Biochemist: The target is a short-chain dehydrogenase/reductase (SDR) from Pseudomonadota: MNRTSKKVAVIAGVGEGLGQAIARRFAPDYHVVMFARDLEKLQGYAAQLREAGGEATGMKVDLRVEREIVEALATIEQEIGPIEVAVYNAGAQHRKPLLEISGDAFEKVWRLGAFGAFVFGREAVRHMEPRGKGTILFTGATSSLRGGANFGAFAAAKFATRAVIQSIAREFGPKGIHAATVIIDGAVNMPAIHRLFPDLAKSMPPDGMLSTDEVAETYYQIHRQHRSAWTLEADLRPYSEKF

The starting nanobody, numbered sequentially along its chain, is: QVQLVESGGGLVQAGDSLRLSCAASGRTYSIFLSAWFRQAPGKEREFVAAIFIDYGSTYYADSVRGRFTISKDNAKNTVNLRMNSLKSEDTAIYYCAAATKSLDWGSSSNVPFNYWGQGTQVTVSS

The predicted pose of the binder on its target:
């Protein structure tokens, strides 16, 4: 029996917000594989995607642990199907005055936000490169572009992921691998905003925050771009924001 | 953990401008959302304006949109409210409020703004 008729989109870092929206956007065309630490939540997300007619798998992966990332991507290739899309959407927000950032905290932020992204991107390329085909997307933030006060650790990690994507694009773009950063440069309209801040939610102009579904559409459209006009970096913000 | 102190209130004439300031101290780096609220005598406290500290995105109640501007100064840990074209209806005690990210965010779902200042009086005479 042939087990691999459908290609895989793997999303690392799936919660109730953007990661889930990305998974939902790729589910019509791909077997979606989701990485996070909370397998019970992932199984719920996968069930929702299957109920909507998609193929989905949750895998418990600690994105701070190199071996777990390496083994998870190899397992997908061996047991589910060829990885055509790989999205790294994980990161730990961190805000502290520079003089209060411990080395331990810096390393922890770096390990999830930069090291995990590097390992994920490297292994995605390892599997895609023999096929000459694949898309790798890293979720960025305002801190990918600017090191704001109190964001020294978080910005260091986000700048590093931009650097990794740029290296992948230069080295493997000619070999058919599309690597890009999608910078989320504004407030994301997450369900928690409406629960926790109803007065704020009432005051917003129409479309005043980034729609998770519309942001996820950008990820999908970048993946579908013709190779003669690939995006390297996109910066997304609501139409109503001054910057 | 976080303390908020408003300043800049006072008595002004209709049509005047006024600038309120909210000084934050303590663990100010944990603040991700700051807001101004106001309460007129005999009325419920109402939302005025908010700013997301990280992105700078701003939001306003309809009654003040176009007249009031919220801004931040991260170096001074202040959030300011510039109030132009003041009306007698703007007379109220103005409160600064802040929401923080905590390690236990997911467990604090009942009260969105967890730090409040003592308020500053703004009186607009006609």

How does it sit?

Structural biologist: Every structure and binding effect here is predicted, and none is measured. The nanobody's CDR1 meets the target's R95–P97 loop, while its CDR2 reaches F151, A187 and E241. Side chains from CDR1 and CDR3 surround target F197, and the framework touches target D199 and S203.

Biochemist: What happens with F32W in CDR1 and F113Y in CDR3?

Structural biologist: They give a predicted gain and become the working design. Both positions still touch target F197, but the pose shifts: binder W105 reaches target A192, and binder Y29 loses its packing against target R95. Larger aromatics may cover F197 better, though neither substitution can be credited alone.

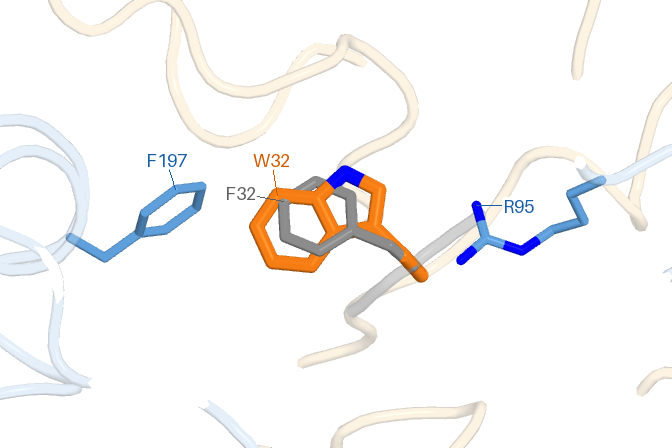
F32W near target R95 and F197, with the old side chain gray, the new one orange and target residues blue. The close-ups each come from a single predicted structure, whose polar contacts are dashed; the description keeps to bonds found in a majority of the models.

Biochemist: And Y29T, in CDR1?

Structural biologist: That is a large predicted loss. The tyrosine lies against target K96 and P97, whereas the mutant has no reliable placement. Threonine is probably too short to cover that surface.

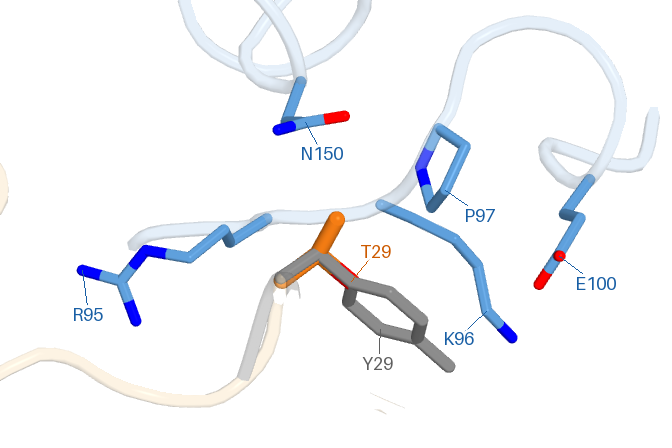
Y29T overlaid on the earlier pose, near target K96 and P97.

Biochemist: What about Y59F, in CDR2?

Structural biologist: It is predicted to be tolerated, without a gain, so tyrosine stays. Phenylalanine keeps the contacts with target L200, M204 and P205 and adds M209. The hydroxyl seems dispensable on this hydrophobic patch.

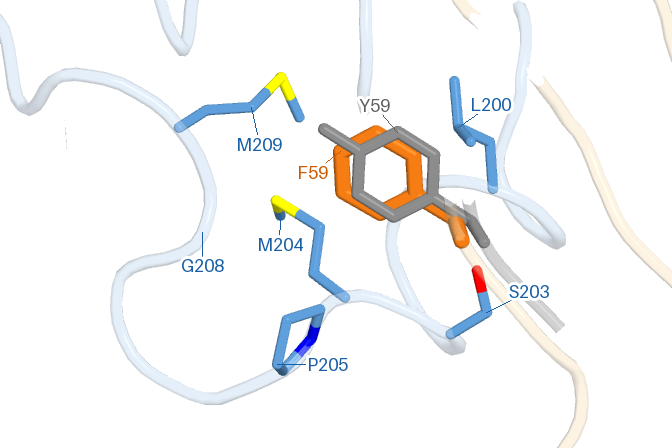
Y59F beside target L200, M204, P205 and M209.

Biochemist: How does Y29R fare?

Structural biologist: The modelled interaction gets much weaker, and the pose becomes uncertain. Arginine is long, but it likely imitates a ring poorly against target K96 and P97, and it brings positive charge to a basic loop.

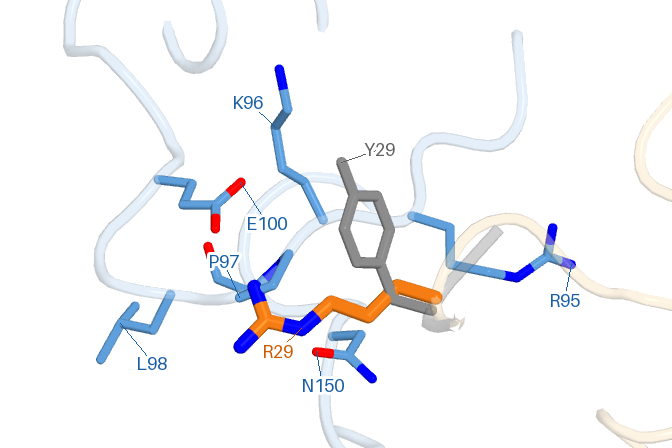
Y29R overlaid on the earlier pose, near target R95, K96 and P97.

Biochemist: And Y29R together with L33Y, also in CDR1?

Structural biologist: That mutant is far inferior by the score. It has no dependable pose, so we cannot see what replaces the leucine's contacts with target F197 and L200. Y29R alone does similar damage, leaving L33Y unjudged.

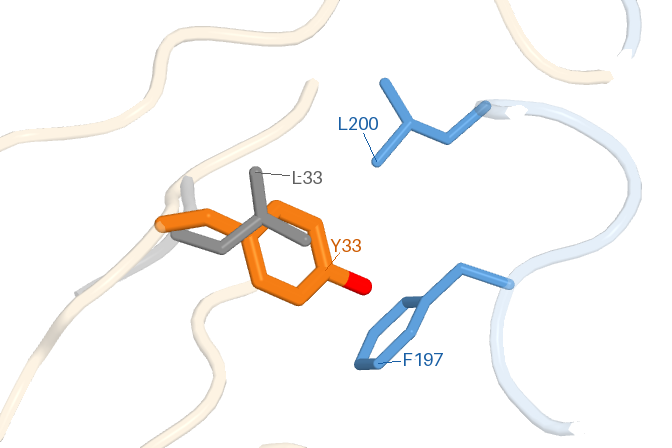
L33Y overlaid on the earlier pose, beside target F197 and L200.

Biochemist: What do L103V and S107N do in CDR3?

Structural biologist: Predicted binding is about level, and neither is kept. Valine loses the leucine's contacts with target I193 and F197, and binder W105 leaves target A192. Position 107 makes no lasting contact either way. The lost contacts apparently matter little here.

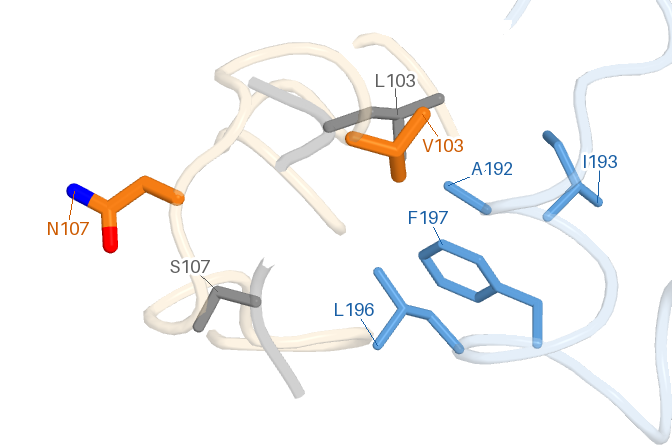
L103V and S107N, with target A192, I193, L196 and F197.

Biochemist: What about Y55R, in CDR2?

Structural biologist: It brings a large predicted gain and joins the working design. Tyrosine rests against target G186 and A187, whereas arginine forms salt bridges with target D185 and E241 and a hydrogen bond to T142. Pairing with those acids seems to outweigh the nearby positive charge of target R146. Elsewhere, binder Y29 gains a hydrogen bond to target E100, and binder S57 loses one to E241.

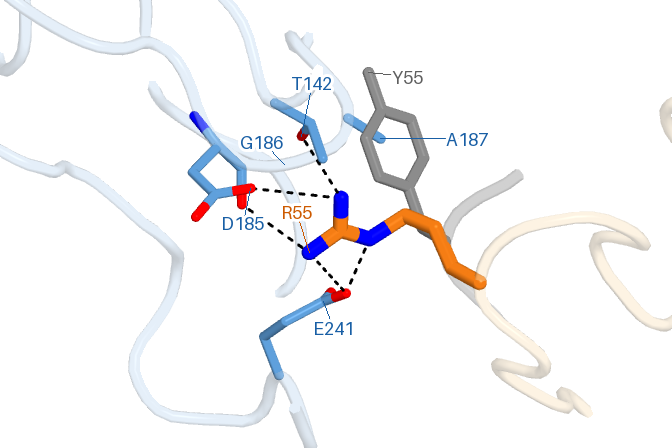
Y55R among target T142, D185, G186, A187 and E241.

Biochemist: How about Y29Q?

Structural biologist: It is predicted to be very damaging. Tyrosine touches target P97 and hydrogen-bonds to E100 and, through the backbone, R95; the mutant cannot be placed reliably. Glutamine is uncharged, so repulsion alone is unlikely to explain this position.

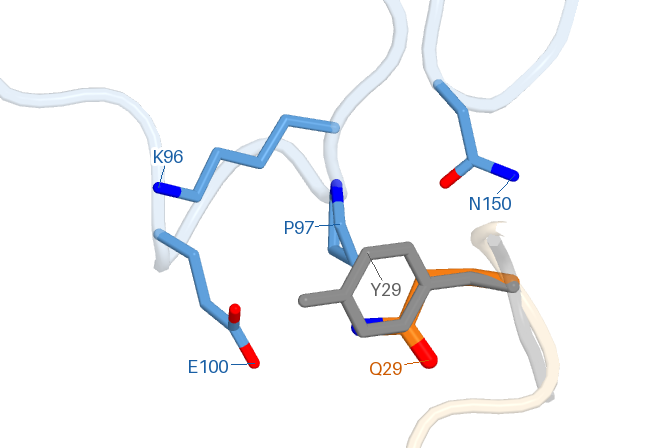
Y29Q overlaid on the earlier pose, near target P97 and E100.

Biochemist: And Y29R with G106S in CDR3?

Structural biologist: The pair gives a large predicted loss. Arginine keeps the backbone hydrogen bond to target R95 but gives up P97 and E100. Position 106 has no persistent contact before or after, so Y29R, already damaging alone, is the likelier cause.

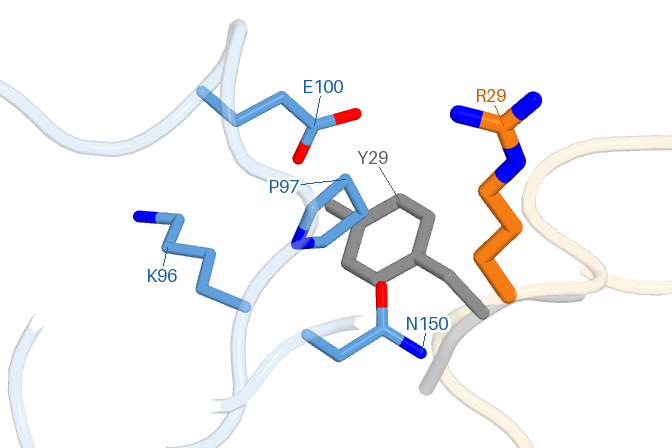
Y29R near target K96, P97 and E100.

Biochemist: What comes of L103I with Y113F, both in CDR3?

Structural biologist: The modelled interaction gets far weaker. Position 103 moves from target F197 to A192, while position 113 stays against F197 without its hydroxyl. Since L103V also leaves F197 and is tolerated, these contacts do not clearly explain the drop.

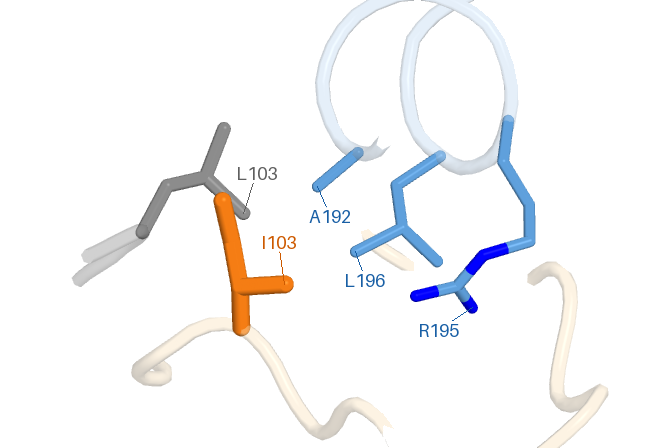
L103I near target A192 and L196, with the old binder overlaid on the new pose.

Biochemist: And Y29K with N110Y in CDR3?

Structural biologist: By the score, that mutant is much inferior. Lysine retains target R95 and P97 but loses E100, which pairs with binder R27 instead. Y110 adds target F197 to the asparagine's L196 contact, while binder L33 and A99 lose contacts on that face. The missing ring at 29 is a plausible cause, though it is not isolated.

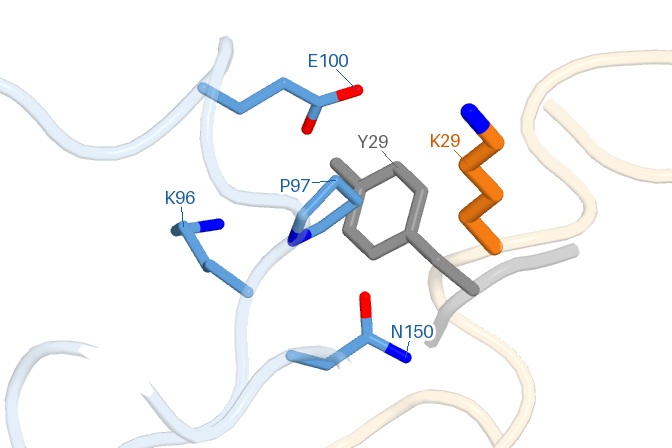
Y29K near target K96, P97 and E100.

Biochemist: What about S30K and L33M, in CDR1?

Structural biologist: Together they are predicted to be strongly damaging. Position 30 goes from grazing target R95 to a backbone hydrogen bond with it, methionine keeps the leucine's F197 and L200 contacts, and binder Y29 loses its bond to target E100. Another positive charge near R95 may hurt, but the contacts leave the cause unclear.

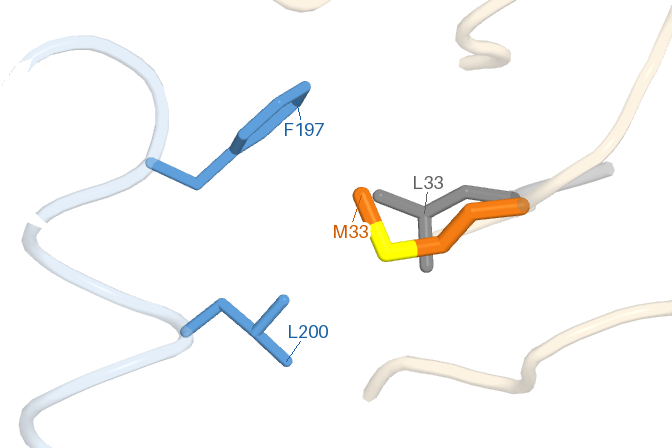
L33M beside target F197 and L200.

Biochemist: How does D54I do, in CDR2?

Structural biologist: It is a predicted loss. Isoleucine still touches target R95 and F151 but cannot form the aspartate's salt bridge with R95, and binder Y29's bond to target E100 also goes. The negative charge appears useful here.

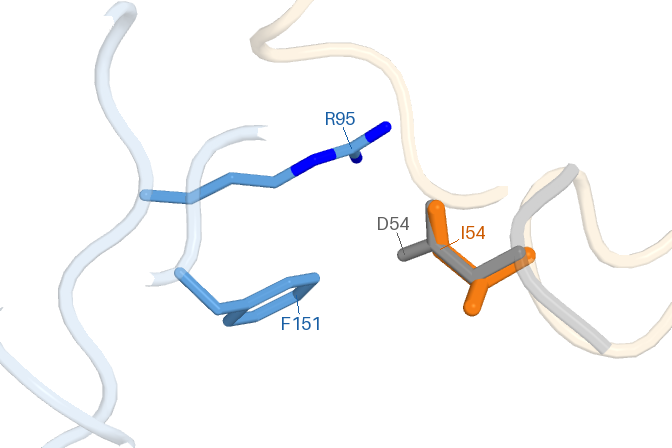
D54I beside target R95 and F151.

Biochemist: And S57N in CDR2 with K101I in CDR3?

Structural biologist: The modelled interaction gets stronger, and both enter the working design. Serine only brushes target E241, whereas the longer asparagine hydrogen-bonds to it. That may be the benefit, although K101I, with no stable contact before or after, could contribute indirectly. Binder Y29's bond to target E100 disappears, so it seems inessential.

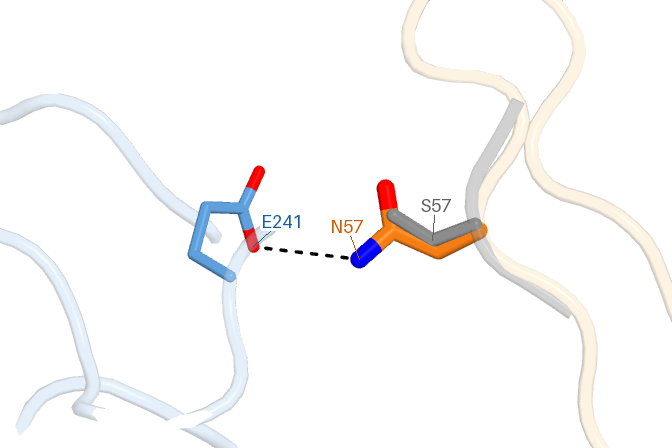
S57N beside target E241.

Biochemist: What happens with R55L and Y59M, in CDR2?

Structural biologist: A large predicted loss follows. Leucine lies against target G186 and A187, giving up the arginine's bonds to D185, E241 and T142. Methionine keeps target L200 and M204 but loses S203 and P205, and the pose shifts. The missing salt bridges probably matter, though Y59M may share the blame.

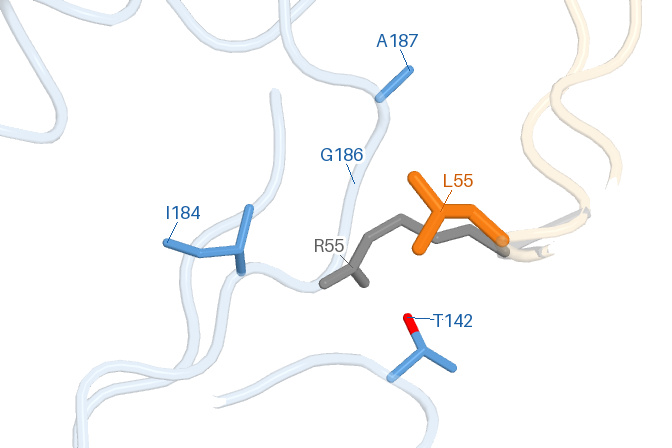
R55L near target T142, G186 and A187, with the old binder overlaid on the new pose.

Biochemist: And A99S, in CDR3?

Structural biologist: Predicted binding is essentially unchanged, so alanine stays. Serine touches target F197 just as alanine does, and binder I101 now reaches it too. Either small side chain seems to fit.

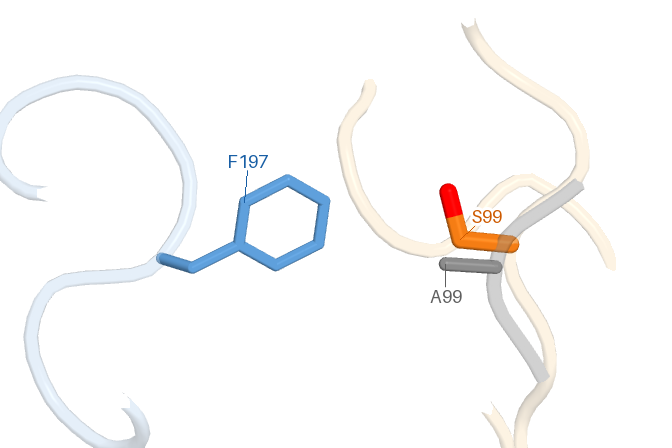
A99S beside target F197.

Biochemist: What about Y29W with V111D in CDR3?

Structural biologist: The pair is predicted to be tolerated, without improvement, and is not adopted. Tryptophan preserves the backbone hydrogen bond to target R95 and the contacts with K96 and P97, suggesting that a broad ring is what counts. Valine only skims target L196 and F197, and aspartate makes no lasting contact.

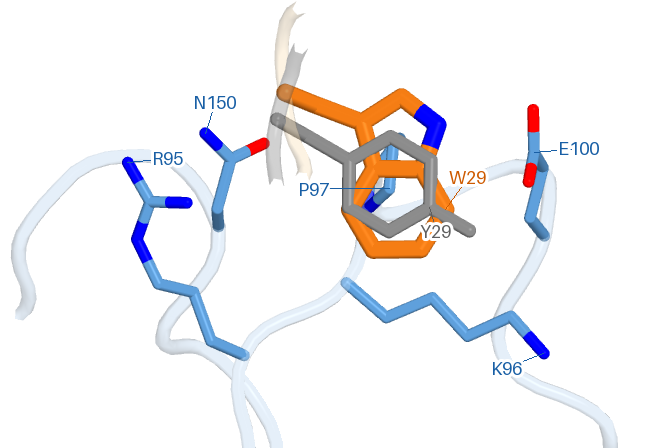
Y29W near target R95, K96 and P97.

Biochemist: Which design is best overall?

Structural biologist: The one carrying F32W, Y55R, S57N, K101I and F113Y. It is far superior to the start by the score, and its interface is confidently predicted: QVQLVESGGGLVQAGDSLRLSCAASGRTYSIWLSAWFRQAPGKEREFVAAIFIDRGNTYYADSVRGRFTISKDNAKNTVNLRMNSLKSEDTAIYYCAAATISLDWGSSSNVPYNYWGQGTQVTVSS

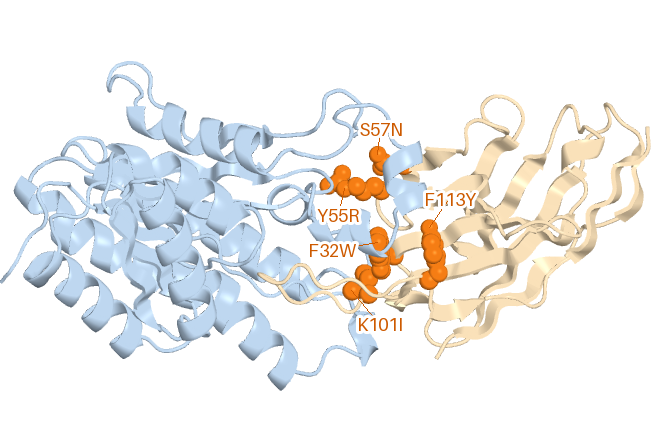
The final complex, with the target pale blue, the binder pale orange and the side chains that differ from the start as orange spheres.

Biochemist: So what does this target want from a binder?

Structural biologist: The predictions favor a large aromatic, tyrosine or tryptophan, at binder position 29 against target K96 and P97. They also favor complementary charges in CDR2: aspartate at 54 for target R95, and arginine at 55 for target D185 and E241. Asparagine at 57 appears to support the E241 contact.

The target's hydrophobic face around F197 and L200 is covered by binder W32, L33 and Y113, with a small residue at 99, although their separate contributions are unresolved. Tyrosine or phenylalanine at 59 suits target L200, M204 and P205.

The predictions argue against short, flexible polar or positively charged replacements at 29, and against exchanging the charges at 54 or 55 for hydrophobic side chains. Even conservative substitutions around F197 deserve caution, since pairs containing L33M or L103I and Y113F bring large predicted losses.